# Fitting a minibinder to General stress protein 26

How can one small protein satisfy a surface that mixes oil with charge? This site on General stress protein 26, from Bacillota, sets aliphatic and aromatic side chains among acids, bases and hydroxyls. Covering nonpolar groups is generally favorable, but polar groups that lose their water need new partners.

Target sequence: MSQEKLKQQIEHILEDSSVGTMATVKKQMPHSRYMTFFHENLTLYTPTNKETDKAEDIEANPYTHIILGYEGEGFGDTYVEYEGKVSFNESQELKDQLWNDRMKLYFDGPNDPKLTILEIKPLHIRLMNKKGESPQELNLS

Starting binder, 86 residues: GRDAALLFINFPDGLSEAEQADLRASLERALGDRARLEFLKGGRQLRVDYRSEEAREIILAIVEVLKSFTKRNGIDPEDIQIALKR

Here is the predicted structure of the unmutated complex.
């Protein structure tokens, strides 16, 4: 598959699947949980409560591994494997842009002092589990 | 166009049968006939079917029920995801 088509397929999965797993490291031990992701191009964003264990772990080790798009169907259920580096984005403009009614479960509003946006830049992105094909790495350069 | 809508509420650790009954009763009280509820994956997922024209009211009601439900059952709301489906 060409790099151009590979990028289009990866972006399609990112757009079609908003819930994925996010792995972090705490003192050499992996931890993972489901997170809701927004994307712009290949950058991922996830609203997060900065007072959680995962936020503390990310401050100590900003590297993450994310899986998006797997629907539980097994062989041929294509998904994205995304290695990235996390930063904390405190932009009120970004918080307002991402704000939605579901976030009221976690936060009092887009101005909640506990709200931060995890911004995740890609280091490696692979298209996985495509029938008849090996993993395909997207060229990020 | 499209008048049916679907969302999933994910509970990664799963809900006990008692927690499922609690949540179902609370949601039925809040939503009535406006939504259909089905627990899936042994209590790790709740499917909610509703009319798309009522989406905002349904989502806000679910959020309020989940806030109360998680507090009384000692569940961290950070562990819950609400995923909208097209």
């Amino acid at each position: 598959m060409s790099q151009e088509k590979l990028k289009q397929q990866i972006e399609h999965i990112l757009e079609d699947s908003s819930v994925g797993t996010m792995a972090t490291v705490k003192k050499q031990m992996p931890h993972s949980r489901y997170m809701t992701f927004f994307h712009e191009n290949l950058t991922l964003y996830t609203p997060t409560n900065k007072e959680t264990d995962k936020a503390e772990d990310i401050e100590a080790n900003p590297y993450t591994h994310i899986i998006l798009g797997y629907e539980g169907e097994g062989f041929g259920d294509t998904y994205v494997e995304y290695e990235g580096k996390v930063s904390f984005n405190e932009s009120q403009e970004l918080k307002d842009q991402l704000w939605n009614d579901r976030m009221k479960l976690y936060f009092d509003g887009p101005n909640d002092p506990k709200l931060t946006i995890l911004e995740i830049k890609p280091l490696h992105i692979r298209l996985m589990n495509k029938k008849g094909e090996s993993p395909q790495e997207l060229n990020l350069s | 166009g499209r008048d049916a809508a679907l969302l999933f509420i994910n509970f990664p650790d799963g809900l006990s049968e008692a927690e499922q009954a609690d949540l179902r009763a609370s949601l039925e009280r809040a939503l009535g006939d406006r939504a259909r509820l089905e627990f899936l994956k042994g209590g790790r997922q709740l499917r909610v079917d509703y009319r798309s024209e009522e989406a905002r009211e349904i989502i806000l009601a679910i959020v309020e029920v989940l806030k109360s439900f998680t507090k009384r059952n000692g569940i961290d709301p950070e562990d819950i995801q609400i995923a909208l489906k097209r």

Every structure and outcome here is a computed prediction, and no binding has been measured. Each design makes substitutions in the running best, which is initially the starting binder.

## Design 1: P12E

Problem: What happens when a binder loop trades proline for glutamate in P12E?

Solution: Predicted affinity increases, and this becomes the running best. Pro12 only grazes target Tyr34, whereas Glu12 hydrogen-bonds to its backbone, a plausible source of the gain. Elsewhere, binder Ala83 meets target Val19, and binder Arg86 settles against target Glu15 while losing its salt bridge to Asp16.

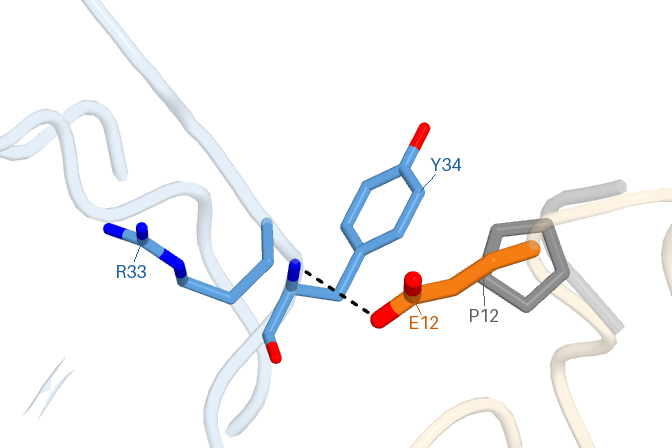
P12E beside target Arg33 and Tyr34, with the old side chain gray, the new one orange and target residues blue. Only one of the repeated predictions is pictured each time, with dashes for its possible hydrogen bonds; only those that persist from model to model count as bonds in the text.

## Design 2: R56F, I82H

Problem: How does the binder respond to two rings, R56F in helix 2 and I82H in strand 4?

Solution: Predicted affinity decreases sharply, and the binder cannot be placed reliably. In the running best, Arg56 forms a salt bridge with target Asp101, and Ile82 lies against target Arg102. Lost charge pairing or a poorly fitting histidine could be responsible.

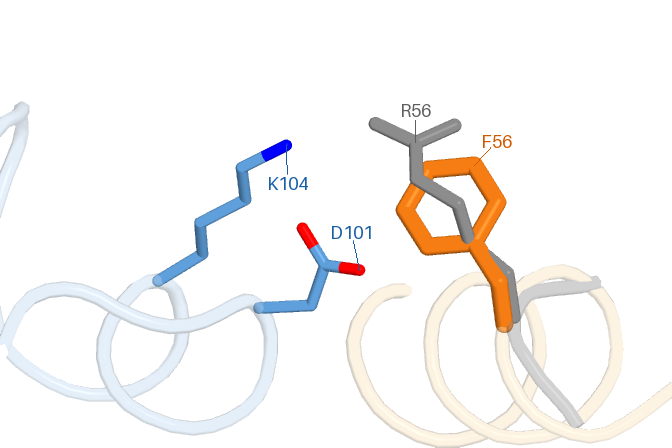
R56F near target Asp101 and Lys104, with the variant laid onto the earlier design's pose.

## Design 3: E78I

Problem: What if E78I makes an acidic loop position hydrophobic?

Solution: There is a large decrease in predicted affinity, with no trustworthy bound arrangement. Binder Glu78 touches target Thr52 and pairs with Lys54. Isoleucine cannot form that salt bridge, which suggests the acid helps anchor the loop.

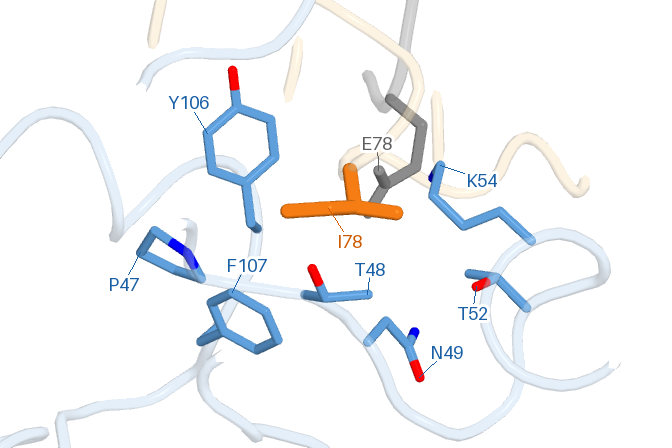
E78I among target residues including Thr48, Thr52 and Lys54.

## Design 4: F8L, F11R, T70V

Problem: What follows from combining F8L in strand 1, F11R in a loop and T70V in helix 2?

Solution: Predicted affinity increases, and all three substitutions carry forward. Phe8 has no steady partner, but Leu8 rests against target Val19 and Tyr34. Binder Asn10 also engages target Arg33 and Tyr34, while binder Ile80 and Arg86 release target Leu105 and Glu15, respectively. Positions 11 and 70 make no lasting target contact before or after. The smaller leucine may suit this nonpolar patch, though its effect is not isolated.

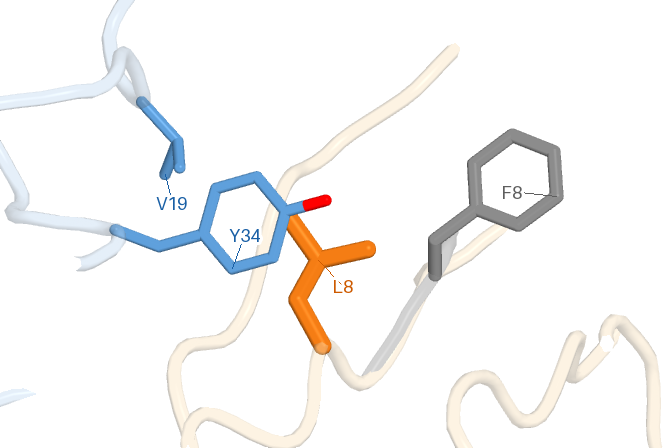
F8L beside target Val19 and Tyr34, with the old binder laid onto the new pose.

## Design 5: L60N

Problem: How does a polar amide fare in helix 2 with L60N?

Solution: Predicted affinity holds about steady, and the running best keeps Leu60. That leucine leans on target Asp101, which asparagine only brushes, so the contact seems to contribute little.

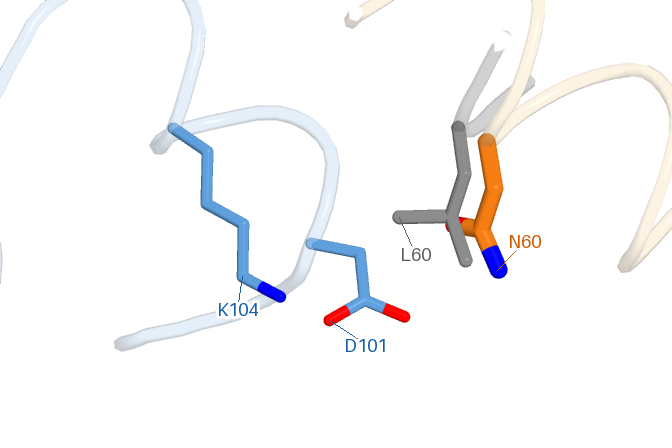
L60N near target Asp101 and Lys104.

## Design 6: N10L

Problem: What about the opposite exchange, N10L, in a loop?

Solution: Predicted affinity is essentially unchanged, so Asn10 stays. Leucine gives up the contact with target Arg33 and the hydrogen bond to the Tyr34 backbone. New contacts may compensate: binder Ile9 meets target Val19 and Tyr34, and binder Ile80 regains target Leu105.

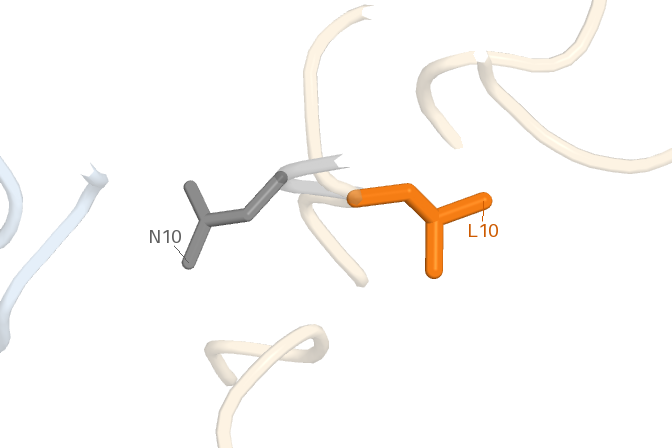
N10L with the old binder laid onto the new pose and no target residue close enough to draw.

## Design 7: L66I, L84A, K85R

Problem: What comes of L66I in helix 2 together with L84A and K85R in strand 4?

Solution: Predicted affinity decreases greatly. Ile66 still contacts target Leu105, but binder Pro77 no longer does, and Ala84 hardly reaches target Arg102, where Leu84 sits in contact. Arg85 makes a salt bridge with target Glu71, which Lys85 only skims here. The lost packing probably outweighs that gain.

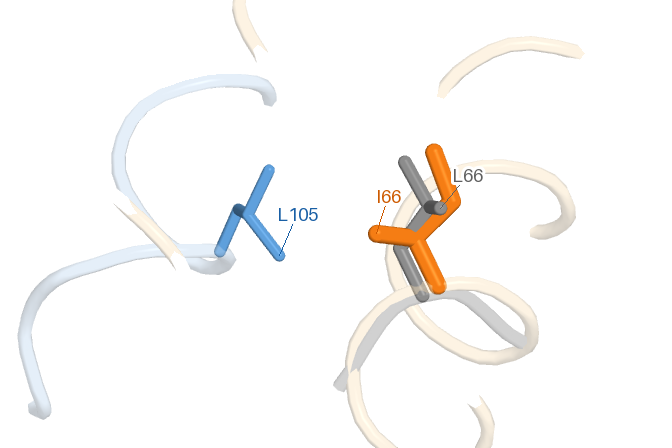
L66I beside target Leu105.

## Design 8: P77R, E78K

Problem: Suppose P77R and E78K make neighboring loop positions positive. What then?

Solution: The result is a steep decrease in predicted affinity. In the running best, Glu78 hydrogen-bonds to target Thr48 and the Asn49 backbone and pairs with Lys54. Lys78 merely touches target Thr52. Arg77 bonds to the backbone of target Leu105 but forfeits proline's packing against Leu105 and Tyr106. Both charge reversal and lost nonpolar contact could matter.

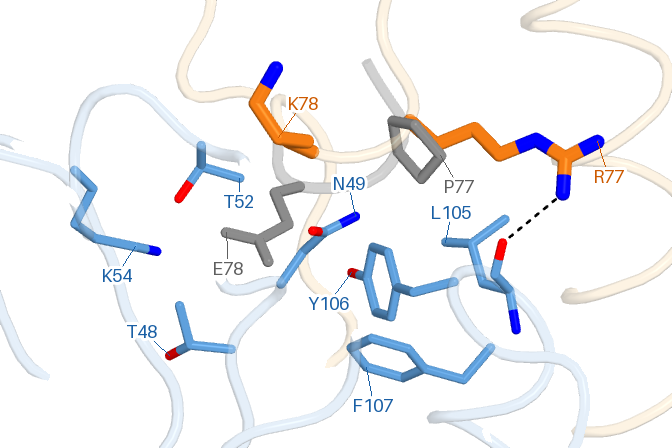
P77R and E78K with target residues including Thr48, Lys54, Leu105 and Tyr106.

## Design 9: R56A, L66I

Problem: How does helix 2 take R56A and L66I together?

Solution: Predicted affinity decreases. Ala56 loses the salt bridge to target Asp101. Ile66 keeps its contact with target Leu105, but binder Pro77 again loses its own, hinting that isoleucine's branching near the backbone alters the local fit. Neither substitution is tested alone.

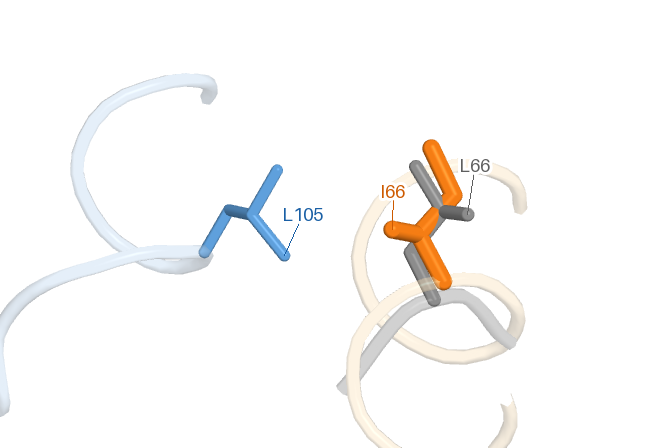
L66I next to target Leu105.

## Design 10: S26D, I59L

Problem: What do S26D in helix 1 and I59L in helix 2 do?

Solution: The pair increases predicted affinity and joins the running best. Ile59 only grazes target Arg102, whereas Leu59 lies against both Asp101 and Arg102. Position 26 has no steady target contact either way. Leucine's shape may better reach the carbon portions of these charged residues, although Asp26 could contribute indirectly.

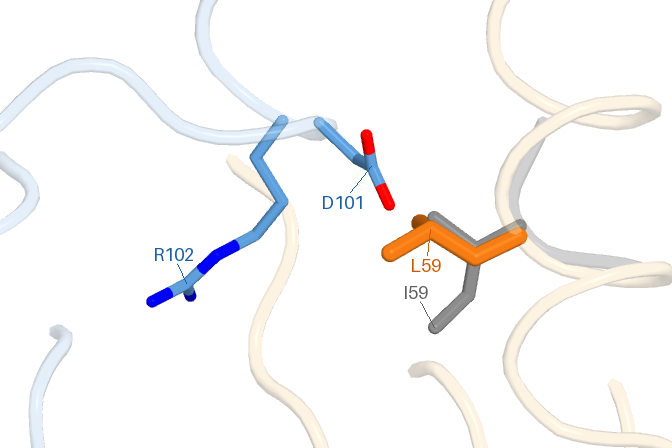
I59L beside target Asp101 and Arg102.

## Design 11: P77E

Problem: What happens when another loop proline becomes glutamate, in P77E?

Solution: Here predicted affinity decreases. Glu77 retains contact with target Leu105 and Tyr106, but neighboring binder Glu78 loses its hydrogen bonds to target Thr48 and Asn49. Proline's rigidity probably helps aim that acid.

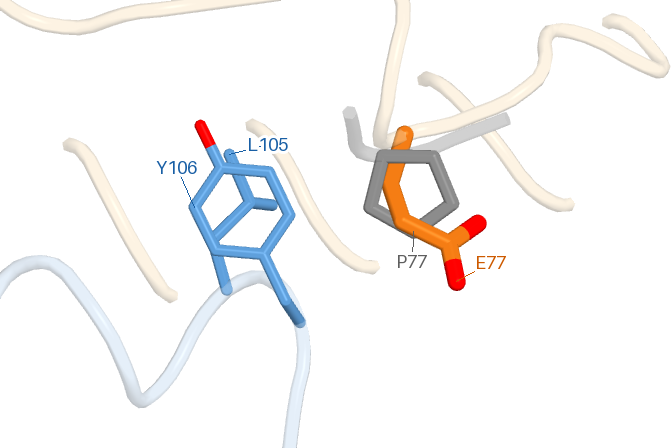
P77E beside target Leu105 and Tyr106.

## Design 12: L8V, R56H, Q81V

Problem: Where do L8V in strand 1, R56H in helix 2 and Q81V in strand 4 lead?

Solution: They lead to a decrease in predicted affinity. Val8 keeps target Tyr34 but loses Val19, and His56 offers target Asp101 a hydrogen bond in place of a salt bridge. Val81 touches target Val19 and Tyr34 but lacks glutamine's hydrogen bonds to Thr36. Any of these losses could contribute.

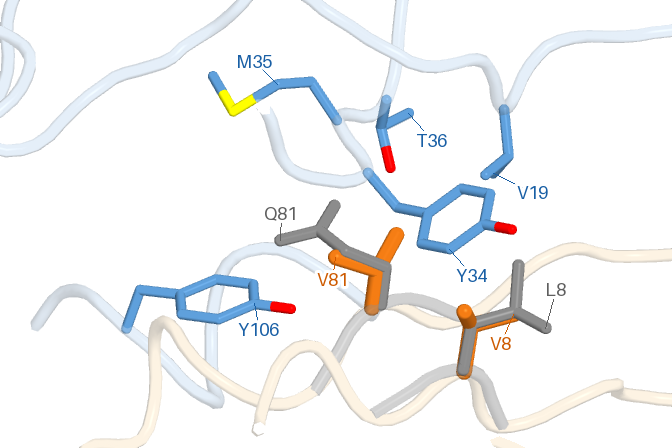
Q81V and L8V with target residues including Val19, Tyr34 and Thr36.

## Design 13: L66Q, E78K

Problem: What if L66Q in helix 2 accompanies E78K in the loop?

Solution: Predicted affinity decreases drastically, and no dependable binding geometry emerges. The substitutions remove a hydrophobic partner of target Leu105 and reverse the charge facing target Lys54. Both are plausible causes.

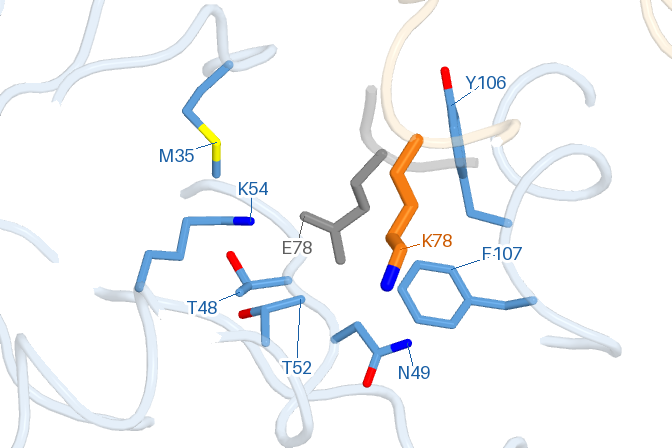
E78K among target residues including Thr48, Asn49 and Lys54.

## Design 14: R56P, K85R

Problem: How do R56P in helix 2 and K85R in strand 4 fare?

Solution: Together they decrease predicted affinity. Pro56 abandons the salt bridge to target Asp101 and may strain the helix. Arg85 touches target Glu71 without the salt bridge that Lys85 now makes, so weaker charge pairing is a likely explanation.

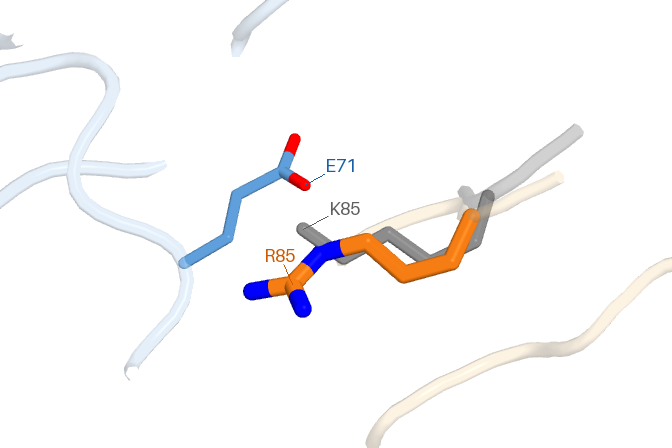
K85R beside target Glu71.

## Design 15: E78L

Problem: What does leucine do in the loop with E78L?

Solution: Predicted affinity decreases. Leu78 finds contacts with target Asn49 and Tyr106, but these apparently cannot replace glutamate's hydrogen bonds and its salt bridge to target Lys54.

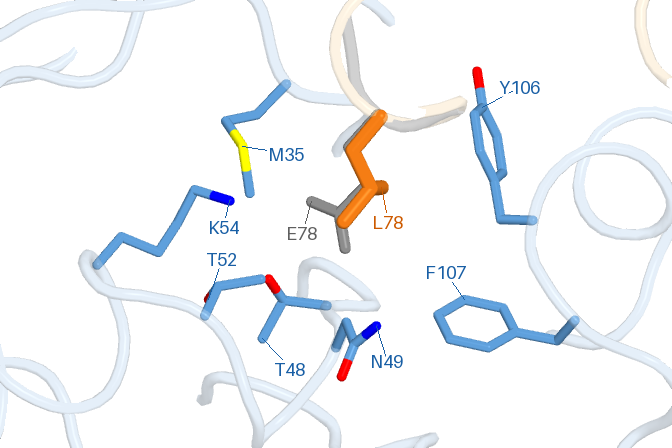
E78L with target residues including Asn49, Lys54 and Tyr106.

## Design 16: L60H, Q81P

Problem: What is the effect of L60H in helix 2 plus Q81P in strand 4?

Solution: A large decrease in predicted affinity follows. His60 loses contact with target Asp101, and binder Arg56 loses its salt bridge there. Pro81 keeps target Tyr34 but gives up Met35 and Thr36. Proline lacks both glutamine's amide and a backbone NH, so it may also disturb the strand, though histidine could share responsibility.

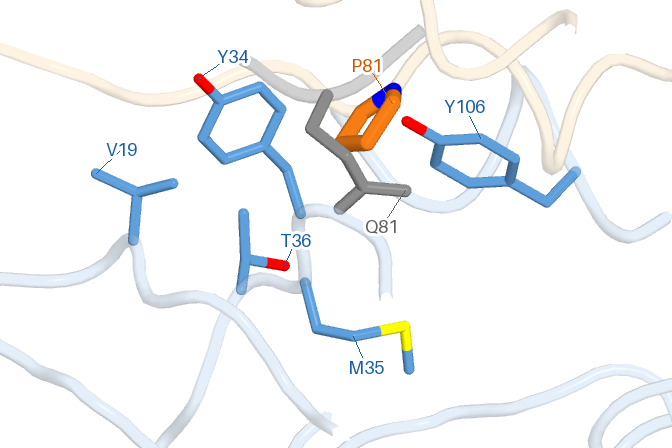
Q81P with target residues including Tyr34, Met35 and Thr36.

## Design 17: I9L

Problem: What does moving a methyl branch in strand 1, through I9L, do?

Solution: Predicted affinity stays about level, and Ile9 remains. Either side chain only brushes target Tyr34, consistent with a peripheral role.

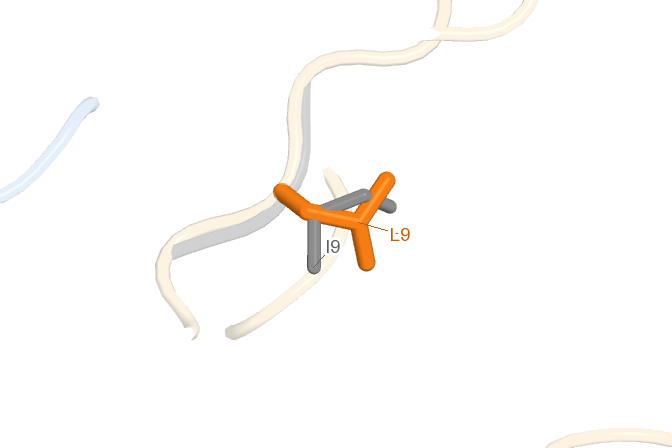
I9L with no target residue near enough to draw.

## What the target asks of a binder

The overall best is design 10, carrying F8L, F11R, P12E, S26D, I59L and T70V. Its predicted affinity is far above that of the start, and its interface is modelled with confidence.

Final sequence: GRDAALLLINREDGLSEAEQADLRADLERALGDRARLEFLKGGRQLRVDYRSEEAREILLAIVEVLKSFVKRNGIDPEDIQIALKR

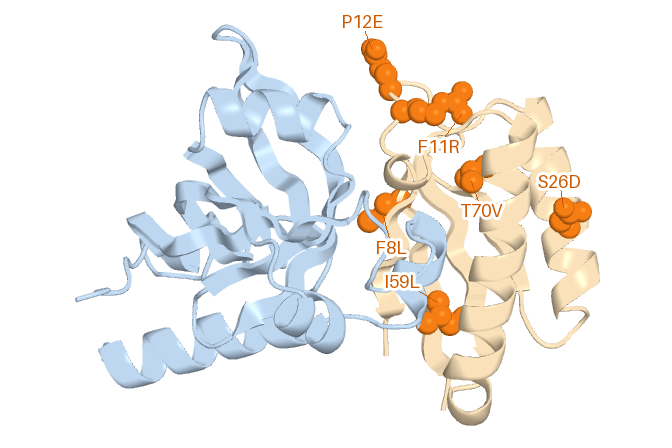
The final complex, with the target pale blue, the binder pale orange and side chains that differ from the start as orange spheres.

The predictions most clearly favor an acid at binder position 78, facing target Thr48, Asn49 and Lys54, with a rigid Pro77 beside it. Combined substitutions give less direct support for Arg56 opposite target Asp101, Lys85 opposite target Glu71, and a hydrogen-bonding Gln81 at target Thr36.

Around these polar anchors, the favored design places aliphatic side chains: Leu8 on target Val19 and Tyr34; Leu59, Ile82 and Leu84 around target Arg102; and Val63 and Leu66 on target Leu105. Glutamate is preferred to proline at binder position 12, although its contact does not persist in the final interface. Positions 9, 10 and 60 tolerate the single substitutions tried.

The predictions argue against hydrophobic or positive residues at 78, and against combinations that remove Arg56, shorten Leu84 or strip Gln81 of its amide. Even exchanging leucine and isoleucine deserves attention, since it can alter the modelled packing.